Editing a minibinder against a DUF5348 domain

The target was a DUF5348 domain-containing protein from Alicyclobacillus.

Target sequence: MRVRKAPMAYDQDLWRWVVEGRDAWYSMRAGEDIEIHLGTTSIRGTIHRDEFWSWYIVVNGVPLGLISGKRYTVTITI

Starting binder sequence: GESFLEKFVNDPAFRRRAEDYARRWRDDPEAIGREAGFTPEQIEFAREQVLEQMQYLRSLVASGDPELIRQAARDYPPLN

This is the structural model for those sequences.
């Protein structure tokens, strides 16, 4: 099942990135595929955990940190 | 194992490599981003993520409290 163009935010109580689907919220796990939408394009990778209270994605071998105060628009497969 | 933060603080070679990575994104983002196959919009996003994360790491180290840094890293919960 794909959750398309959904908001994702860091939950400071759970210490996890949570994707807000229509019917339920989904906690991300390390190694899962993630697409981040950047307007007319997107960037696709896998999500991983950073020991600094945040997570990062790896895109074509490039690690990019997720910033805990930002909201992202994502597509994921559950 | 030793966290990324602990390595950044305690391992000079590791810290130098992390700083070099961030410097390449700061100074020539199109060179590094195009090698990875990023479009210009993706390069801009990637540069922002890398530089903002490095700024956070530097501010944490600049706090001057290695015990606080180790406590924060130690208390981070394991992944599910």
């Amino acid at each position: 099942m794909r959750v398309r163009k959904a908001p994702m935010a860091y939950d400071q109580d759970l210490w996890r990135w949570v994707v807000e689907g229509r019917d339920a919220w989904y906690s991300m796990r390390a190694g899962e595929d993630i697409e981040i939408h950047l307007g007319t394009t997107s960037i696709r990778g896998t999500i991983h955990r950073d020991e600094f209270w945040s997570w990062y994605i790896v895109v074509n071998g490039v690690p990019l940190g997720l910033i805990s105060g930002k909201r992202y628009t994502v597509t994921i497969t559950i | 194992g030793e966290s990324f933060l602990e390595k950044f603080v305690n391992d000079p070679a590791f810290r130098r490599r992390a700083e070099d990575y961030a410097r390449r994104w700061r100074d020539d983002p199109e060179a590094i981003g195009r090698e990875a196959g990023f479009t210009p919009e993706q390069i801009e996003f990637a540069r922002e993520q890398v530089l903002e994360q490095m700024q956070y790491l530097r501010s944490l180290v600049a706090s001057g409290d290695p015990e606080l840094i180790r406590q924060a890293a130690r208390d981070y919960p394991p992944l599910n």

All structures and binding effects described here were predicted by computation, and none was measured in a laboratory.

The first candidate carried Y56->K in the binder's fourth helix and was predicted to bind better than the starting design. The tyrosine had made no steady contact with the target, whereas the lysine formed a hydrogen bond to the target's loop residue S68. A long, flexible side chain with a donor at its tip probably suited that polar site, even though the binder's L79 lost contact with the target's R49. With K56, this became the best design so far.

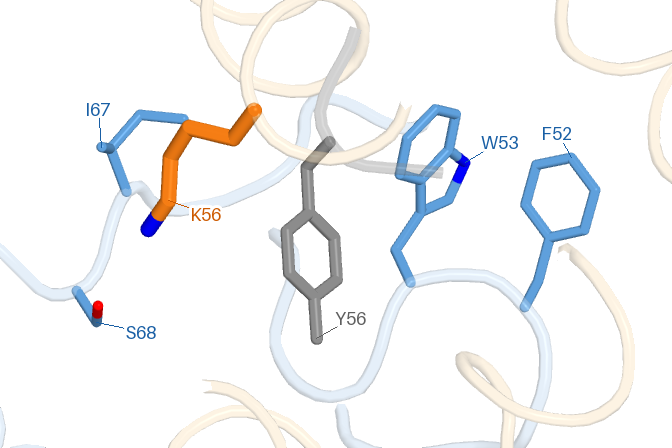
Y56->K near target residues F52, W53, I67 and S68, with the old side chain in gray, the new one in orange and the target's residues in blue. Here and below, any dashes link polar atoms that lie close in one sampled model; some don't hold up in repeat predictions, and the text doesn't count them.

Predicted affinity following E52->A and R74->Q turned out lower than for the best design so far. In the binder's fourth helix, E52 had rested against the target's I67 and formed a salt bridge with its K70, while R74, in the fifth helix, had made a backbone hydrogen bond to the target's Y10. The variant could not be placed reliably on the target. Alanine cannot form a salt bridge, which was a plausible cost, but the two effects could not be separated. Neither edit was kept.

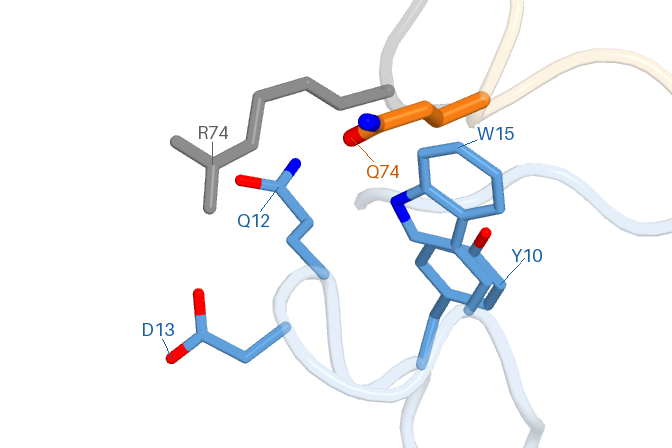
R74->Q near target residues Y10, Q12, D13 and W15, with the variant laid onto the earlier design's pose.

For the Q49->R variant, the computed result was a large loss in binding relative to the best design so far. The binder's Q49, in the fourth helix, had formed a hydrogen bond to Y72 on a target strand, and with arginine the binding position became uncertain. Arginine can also donate hydrogen bonds, but it is longer and positively charged, so it may have fitted poorly beside Y72 and the target's nearby K70. Glutamine stayed.

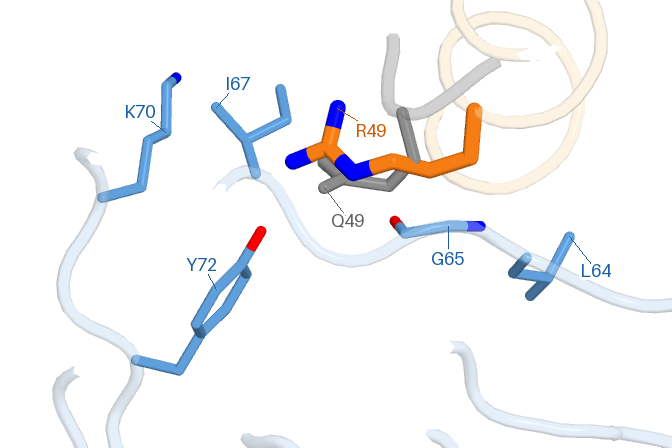
Q49->R with target residues L64, G65, I67, K70 and Y72.

Applied together, F38->Y and F45->Y were predicted to be highly detrimental to binding. The binder's F38, in a loop, had lain against the target's V59, N60 and V62. Its F45, in the fourth helix, had sat among the target's I36, L38, I43, L64 and Y72. No dependable arrangement emerged for the variant. Each edit added only a hydroxyl, but burying one without a hydrogen-bond partner is costly, and that may have happened at either of these largely hydrophobic sites. Both edits were dropped.

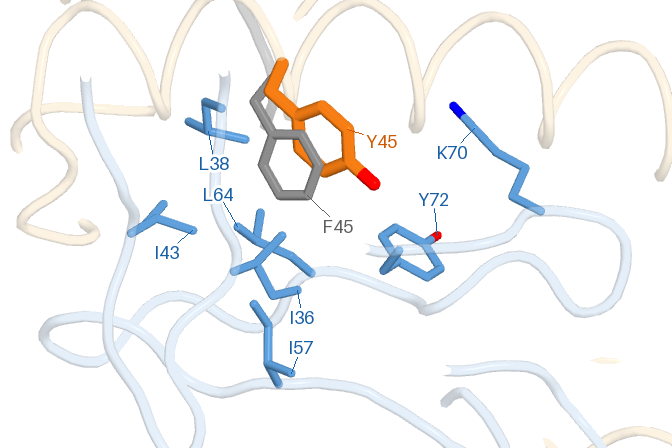
F45->Y among target residues I36, L38, I43, I57, L64, K70 and Y72, with the variant laid onto the earlier design's pose.

After K7->L, R74->H and P78->R, modelled binding moved downward from the best design so far. In the binder's first helix, K7 had grazed the target's E51, and leucine made no steady contact. H74 gave up the bond to the target's Y10, instead lying against its W15 and W53 and bonding backbone to backbone with W55. In the binder's tail, P78 had rested on the target's W15, whereas arginine only brushed the target's D50 and Y56.

The whole binder shifted. Its K56 reached the target's I67, and its A73 and Y76 made backbone hydrogen bonds to the target's S54, but its D75 lost a hydrogen bond to the target's Q12 and its P77 left W15. The new contacts apparently did not repay the old ones, and all three edits were set aside.

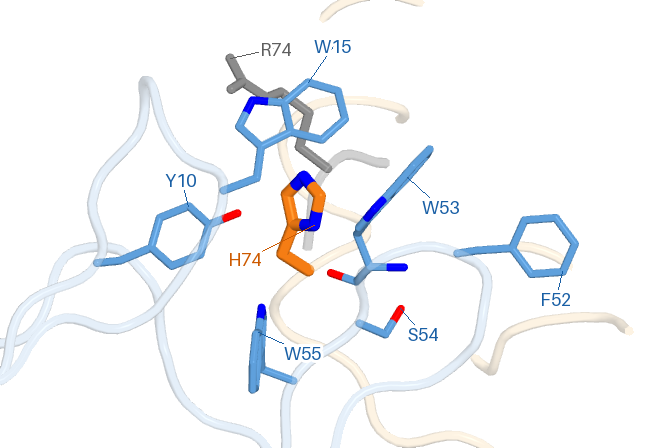
R74->H with target residues Y10, W15, F52, W53, S54 and W55, with the old binder laid onto the new pose.

According to the model, F45->L probably lowered affinity a great deal. The phenylalanine had spanned the target's I36, L38, I43, L64 and Y72, and with leucine the binder found no convincing placement. Because this edit came alone and kept the position hydrophobic, it suggested that the patch needed more than a greasy side chain, perhaps the size and flat face of the ring. F45 was retained.

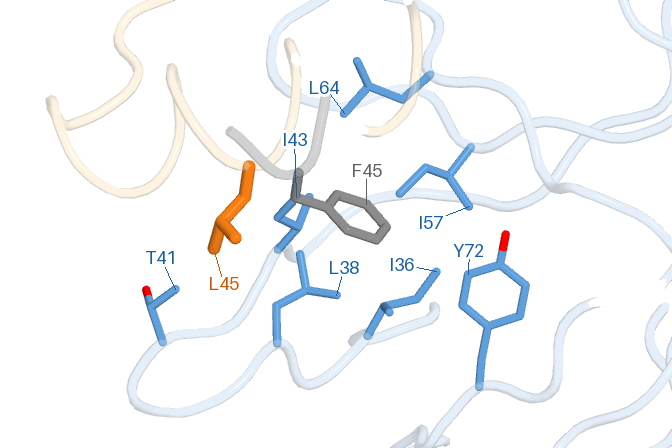
F45->L among target residues I36, L38, T41, I43, I57, L64 and Y72.

Carrying F38->Q and A46->L, the binder was predicted to bind far worse than the best design so far. Its F38 had covered the target's V59, N60 and V62, and its A46, in the fourth helix, had sat against the target's L64. The variant's position on the target was unresolved. Glutamine put a polar amide on a mostly nonpolar surface, and leucine added bulk where a methyl group already reached the target. Either could have caused the loss, and neither went forward.

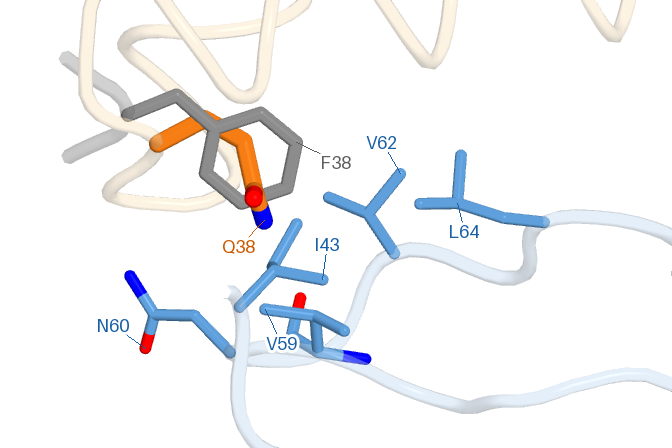
F38->Q near target residues I43, V59, N60, V62 and L64, with the variant laid onto the earlier design's pose.

Computed affinity following F4->I, Q49->T and R74->H came out lower. In the binder's first helix, F4 had leaned on the target's aromatic loop residues F52 and W53, while Q49 had bonded to the target's Y72 and R74, through the backbone, to its Y10. The variant had no trustworthy placement. Isoleucine removed an aromatic ring, and threonine may have been too short to reach Y72. Together with the arginine result, this hinted that position 49 favored glutamine's length and neutral amide, although no single edit could be blamed here. The best design so far was unchanged.

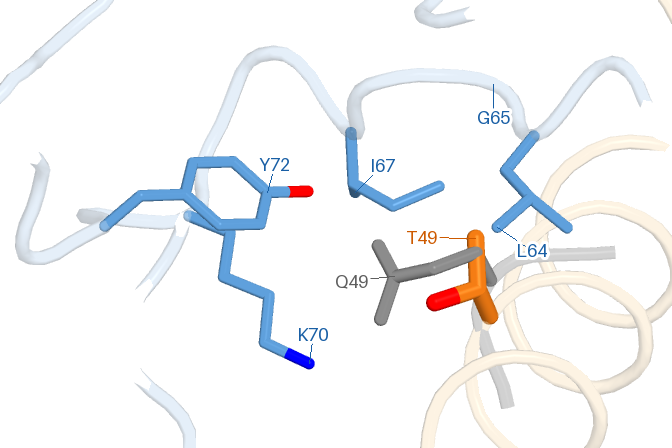
Q49->T with target residues L64, G65, I67, K70 and Y72.

The Q53->H variant gave a predicted loss in binding relative to the best design so far. The binder's Q53, in the fourth helix, had lain against the target's W53, and histidine touched the target's G65 instead. Elsewhere, the binder's F38 gained contact with the target's I43. Giving up a broad tryptophan surface for a glycine may have been a poor trade, though the contacts did not settle the cause. Glutamine was kept.

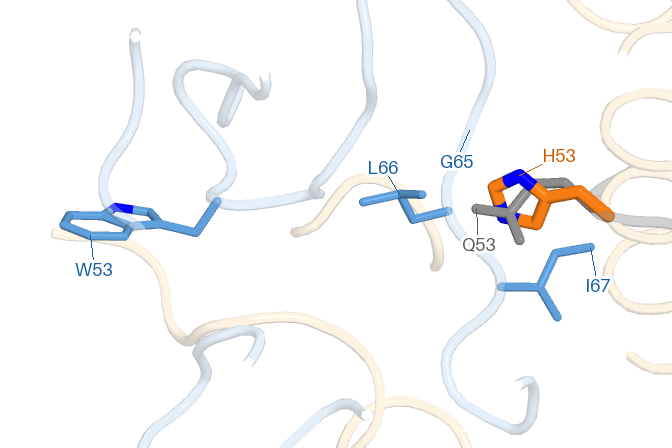
Q53->H with target residues W53, G65, L66 and I67.

Made together, A18->K and R74->K were predicted to be beneficial for binding. Position 18, in the binder's second helix, had no steady target contact before or after. K74 lost the backbone hydrogen bond to the target's Y10 and only skimmed its Q12 and W15. The gains appeared elsewhere, as the binder's Y21, F38 and E41 settled against the target's P63, I43 and L38, respectively. The edited residues' own contacts did not explain the improvement, which may have reflected better seating overall. Both lysines joined K56 in the best design so far.

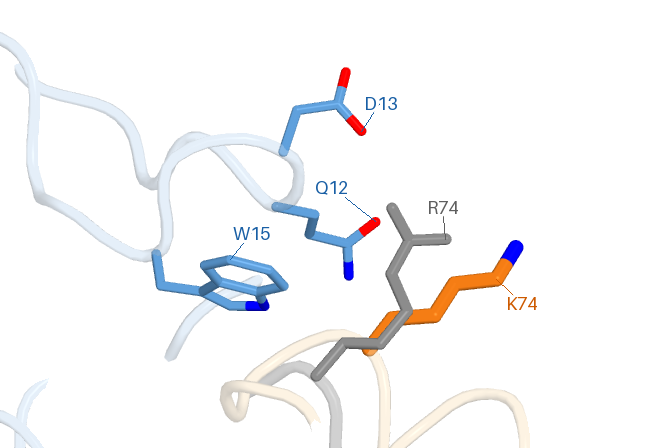
R74->K with target residues Q12, D13 and W15.

With Q42->R, modelled binding moved sharply downward from the best design so far. In the binder's fourth helix, Q42 had formed a hydrogen bond to the backbone of the target's S42 while lying against its I43. With arginine, the model could not position the binder with confidence. A strand backbone offers a partner at a fairly fixed distance and angle, which the longer, charged side chain probably could not match. The edit was discarded.

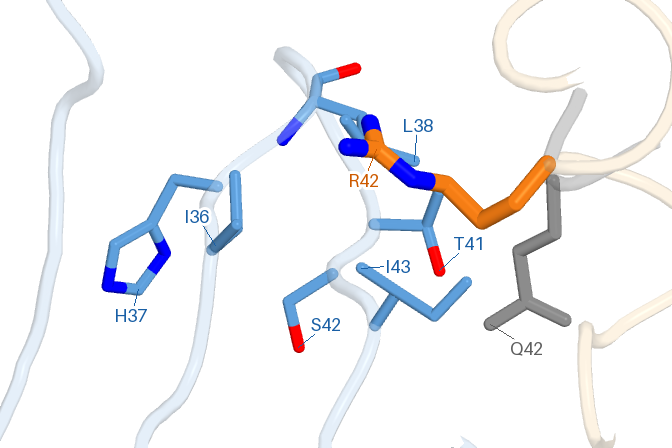
Q42->R near target residues I36, H37, L38, T41, S42 and I43, with the variant laid onto the earlier design's pose.

In the model, F45->Q probably weakened affinity severely. The binder's F45 had been nestled among the target's I36, L38, I43 and Y72, and the glutamine variant had no reliable bound arrangement. Like leucine, glutamine lacked the ring, and it also brought a polar group into a nonpolar patch, so it likely filled the site poorly. Phenylalanine remained.

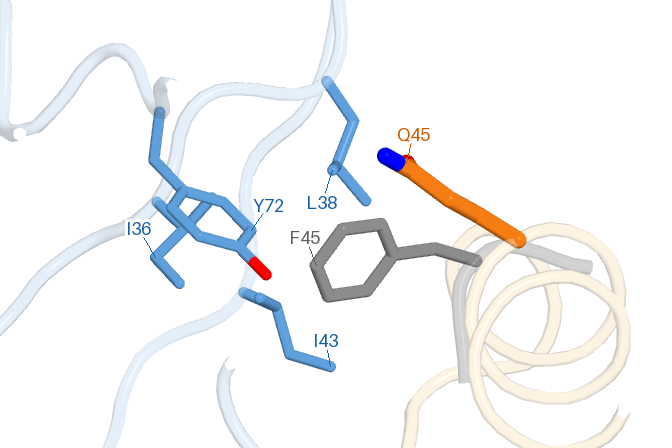
F45->Q among target residues I36, L38, I43 and Y72, with the variant laid onto the earlier design's pose.

Carrying E41->D, F45->I and D75->Y, the binder was expected to bind much more weakly than the best design so far. Its E41, in the fourth helix, had rested along the target's L38 and T41, F45 had occupied the same hydrophobic patch, and D75, in the fifth helix, had made hydrogen bonds to the target's Q12 and S68. The variant's placement was uncertain. Losing the F45 ring could have been enough, given the single edits there, but shortening E41 or removing the D75 carboxylate may also have mattered. None of the edits was kept.

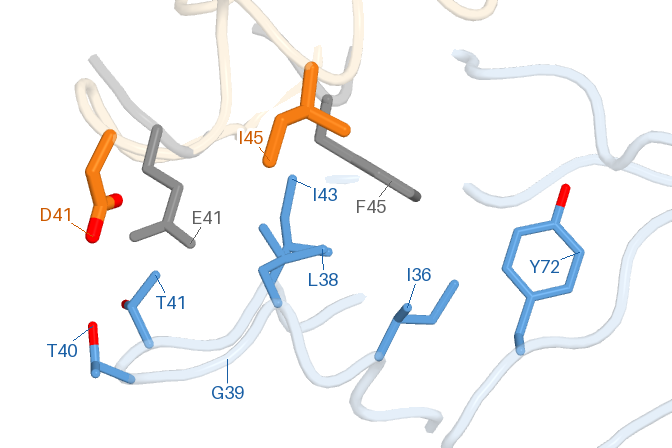
F45->I and E41->D near target residues I36, L38, G39, T40, T41, I43 and Y72, with the variant laid onto the earlier design's pose.

Predicted affinity following R70->E, A73->R and L79->A turned out much higher. Positions 70 and 73, in the binder's fifth helix, made no steady target contact before or after. In the tail, L79 had also lacked one, whereas alanine tucked against the target's D50. Elsewhere, the binder's F4 and K7 came to rest on the target's E51, and its E41 gained a hydrogen bond to the target's T40. The smaller side chain may have let the tail sit closer, and the rearranged charges may have steadied the helix, but no edit was tested alone. All three entered the best design so far.

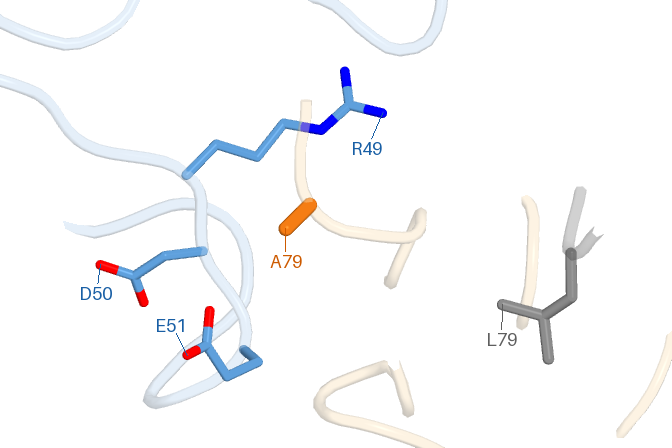
L79->A with target residues R49, D50 and E51, with the old binder laid onto the new pose.

For the variant with K18->G and E48->R, the computed result was a loss in binding. In the best design so far, the binder's K18 now formed a hydrogen bond to the backbone of the target's F52 and lay along its W53, while E48, in the fourth helix, formed a salt bridge with the target's K70. Neither replacement held a steady contact. The binder's F4 and K7 left the target's E51, and F4 also left W53. New contacts from both to the target's F52, and a backbone hydrogen bond from the binder's K74 to the target's W15, apparently did not compensate. Removing the lysine and setting a positive charge near K70 were both plausible costs, and both edits were dropped.

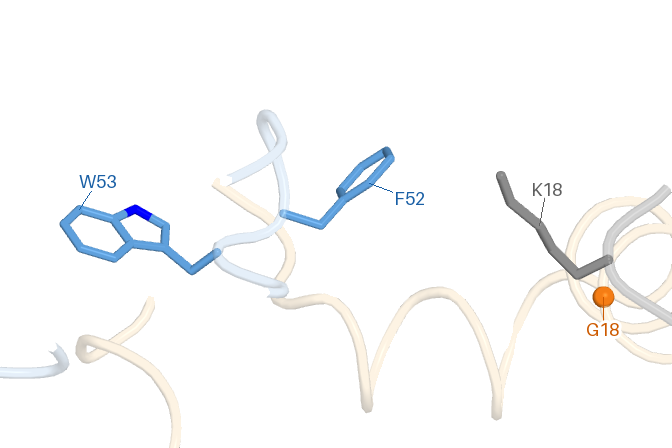
K18->G with target residues F52 and W53.

Applied alone, K18->M was predicted to be strongly detrimental to binding. Methionine still lay against the target's W53 but could not make lysine's hydrogen bond to the F52 backbone. The binder's F4 lost the target's E51 and F52, and its K7 traded packing against E51 for a hydrogen bond to that residue's backbone. As with glycine, losing the amino group seemed to unsettle the first helix's hold on this target loop, though the contacts did not explain why this loss was larger. Lysine stayed.

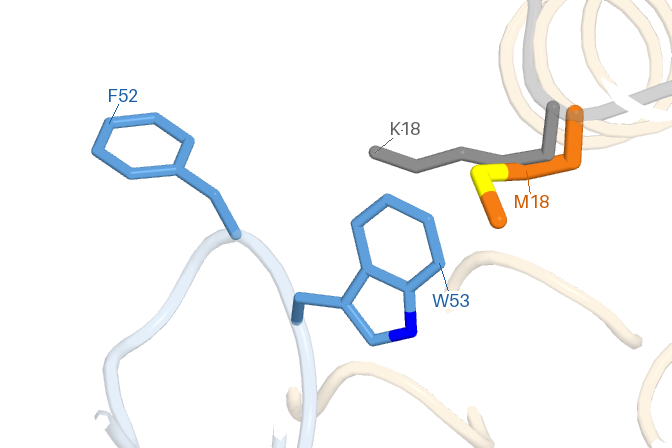
K18->M with target residues F52 and W53.

The best design overall carried A18->K, Y56->K, R70->E, A73->R, R74->K and L79->A. It was predicted to bind far better than the starting design, with a confidently modelled interface.

Final binder sequence: GESFLEKFVNDPAFRRRKEDYARRWRDDPEAIGREAGFTPEQIEFAREQVLEQMQKLRSLVASGDPELIEQARKDYPPAN

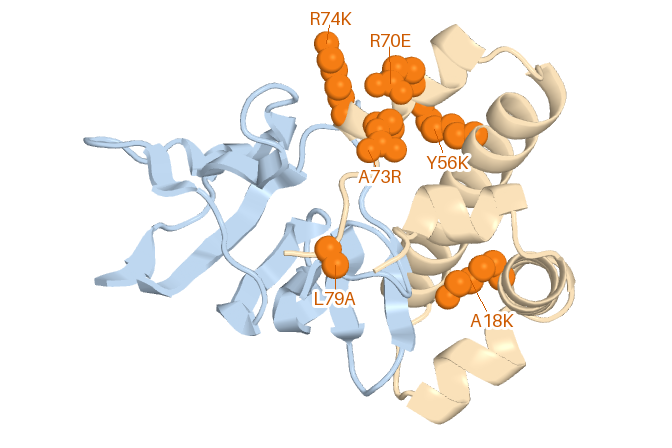
The whole final complex, with the target in pale blue, the binder in pale orange and the side chains that differ from the start as orange spheres.

For this target, the predictions favored an interface centered on the binder's fourth helix. They called for phenylalanine at binder position 45, against the target's I36, L38, I43 and Y72, and neutral glutamines at 42 and 49, bonding to the target's S42 backbone and Y72. They also preferred glutamine to histidine at 53, lysine to tyrosine at 56, near the target's I67 and S68, and, in the final setting, lysine at 18, where it reached both the F52 backbone and W53 of the target.

With less certainty, because these positions changed only alongside others, the predictions favored phenylalanines at binder positions 4 and 38, a small residue at 46, glutamates at 48 and 52 facing the target's K70, aspartate at 75, and a tail with P78 on the target's W15 and a small residue at 79. The changes they most clearly disfavored were a smaller or polar side chain at 45, arginine at 42 or 49, and methionine in place of K18.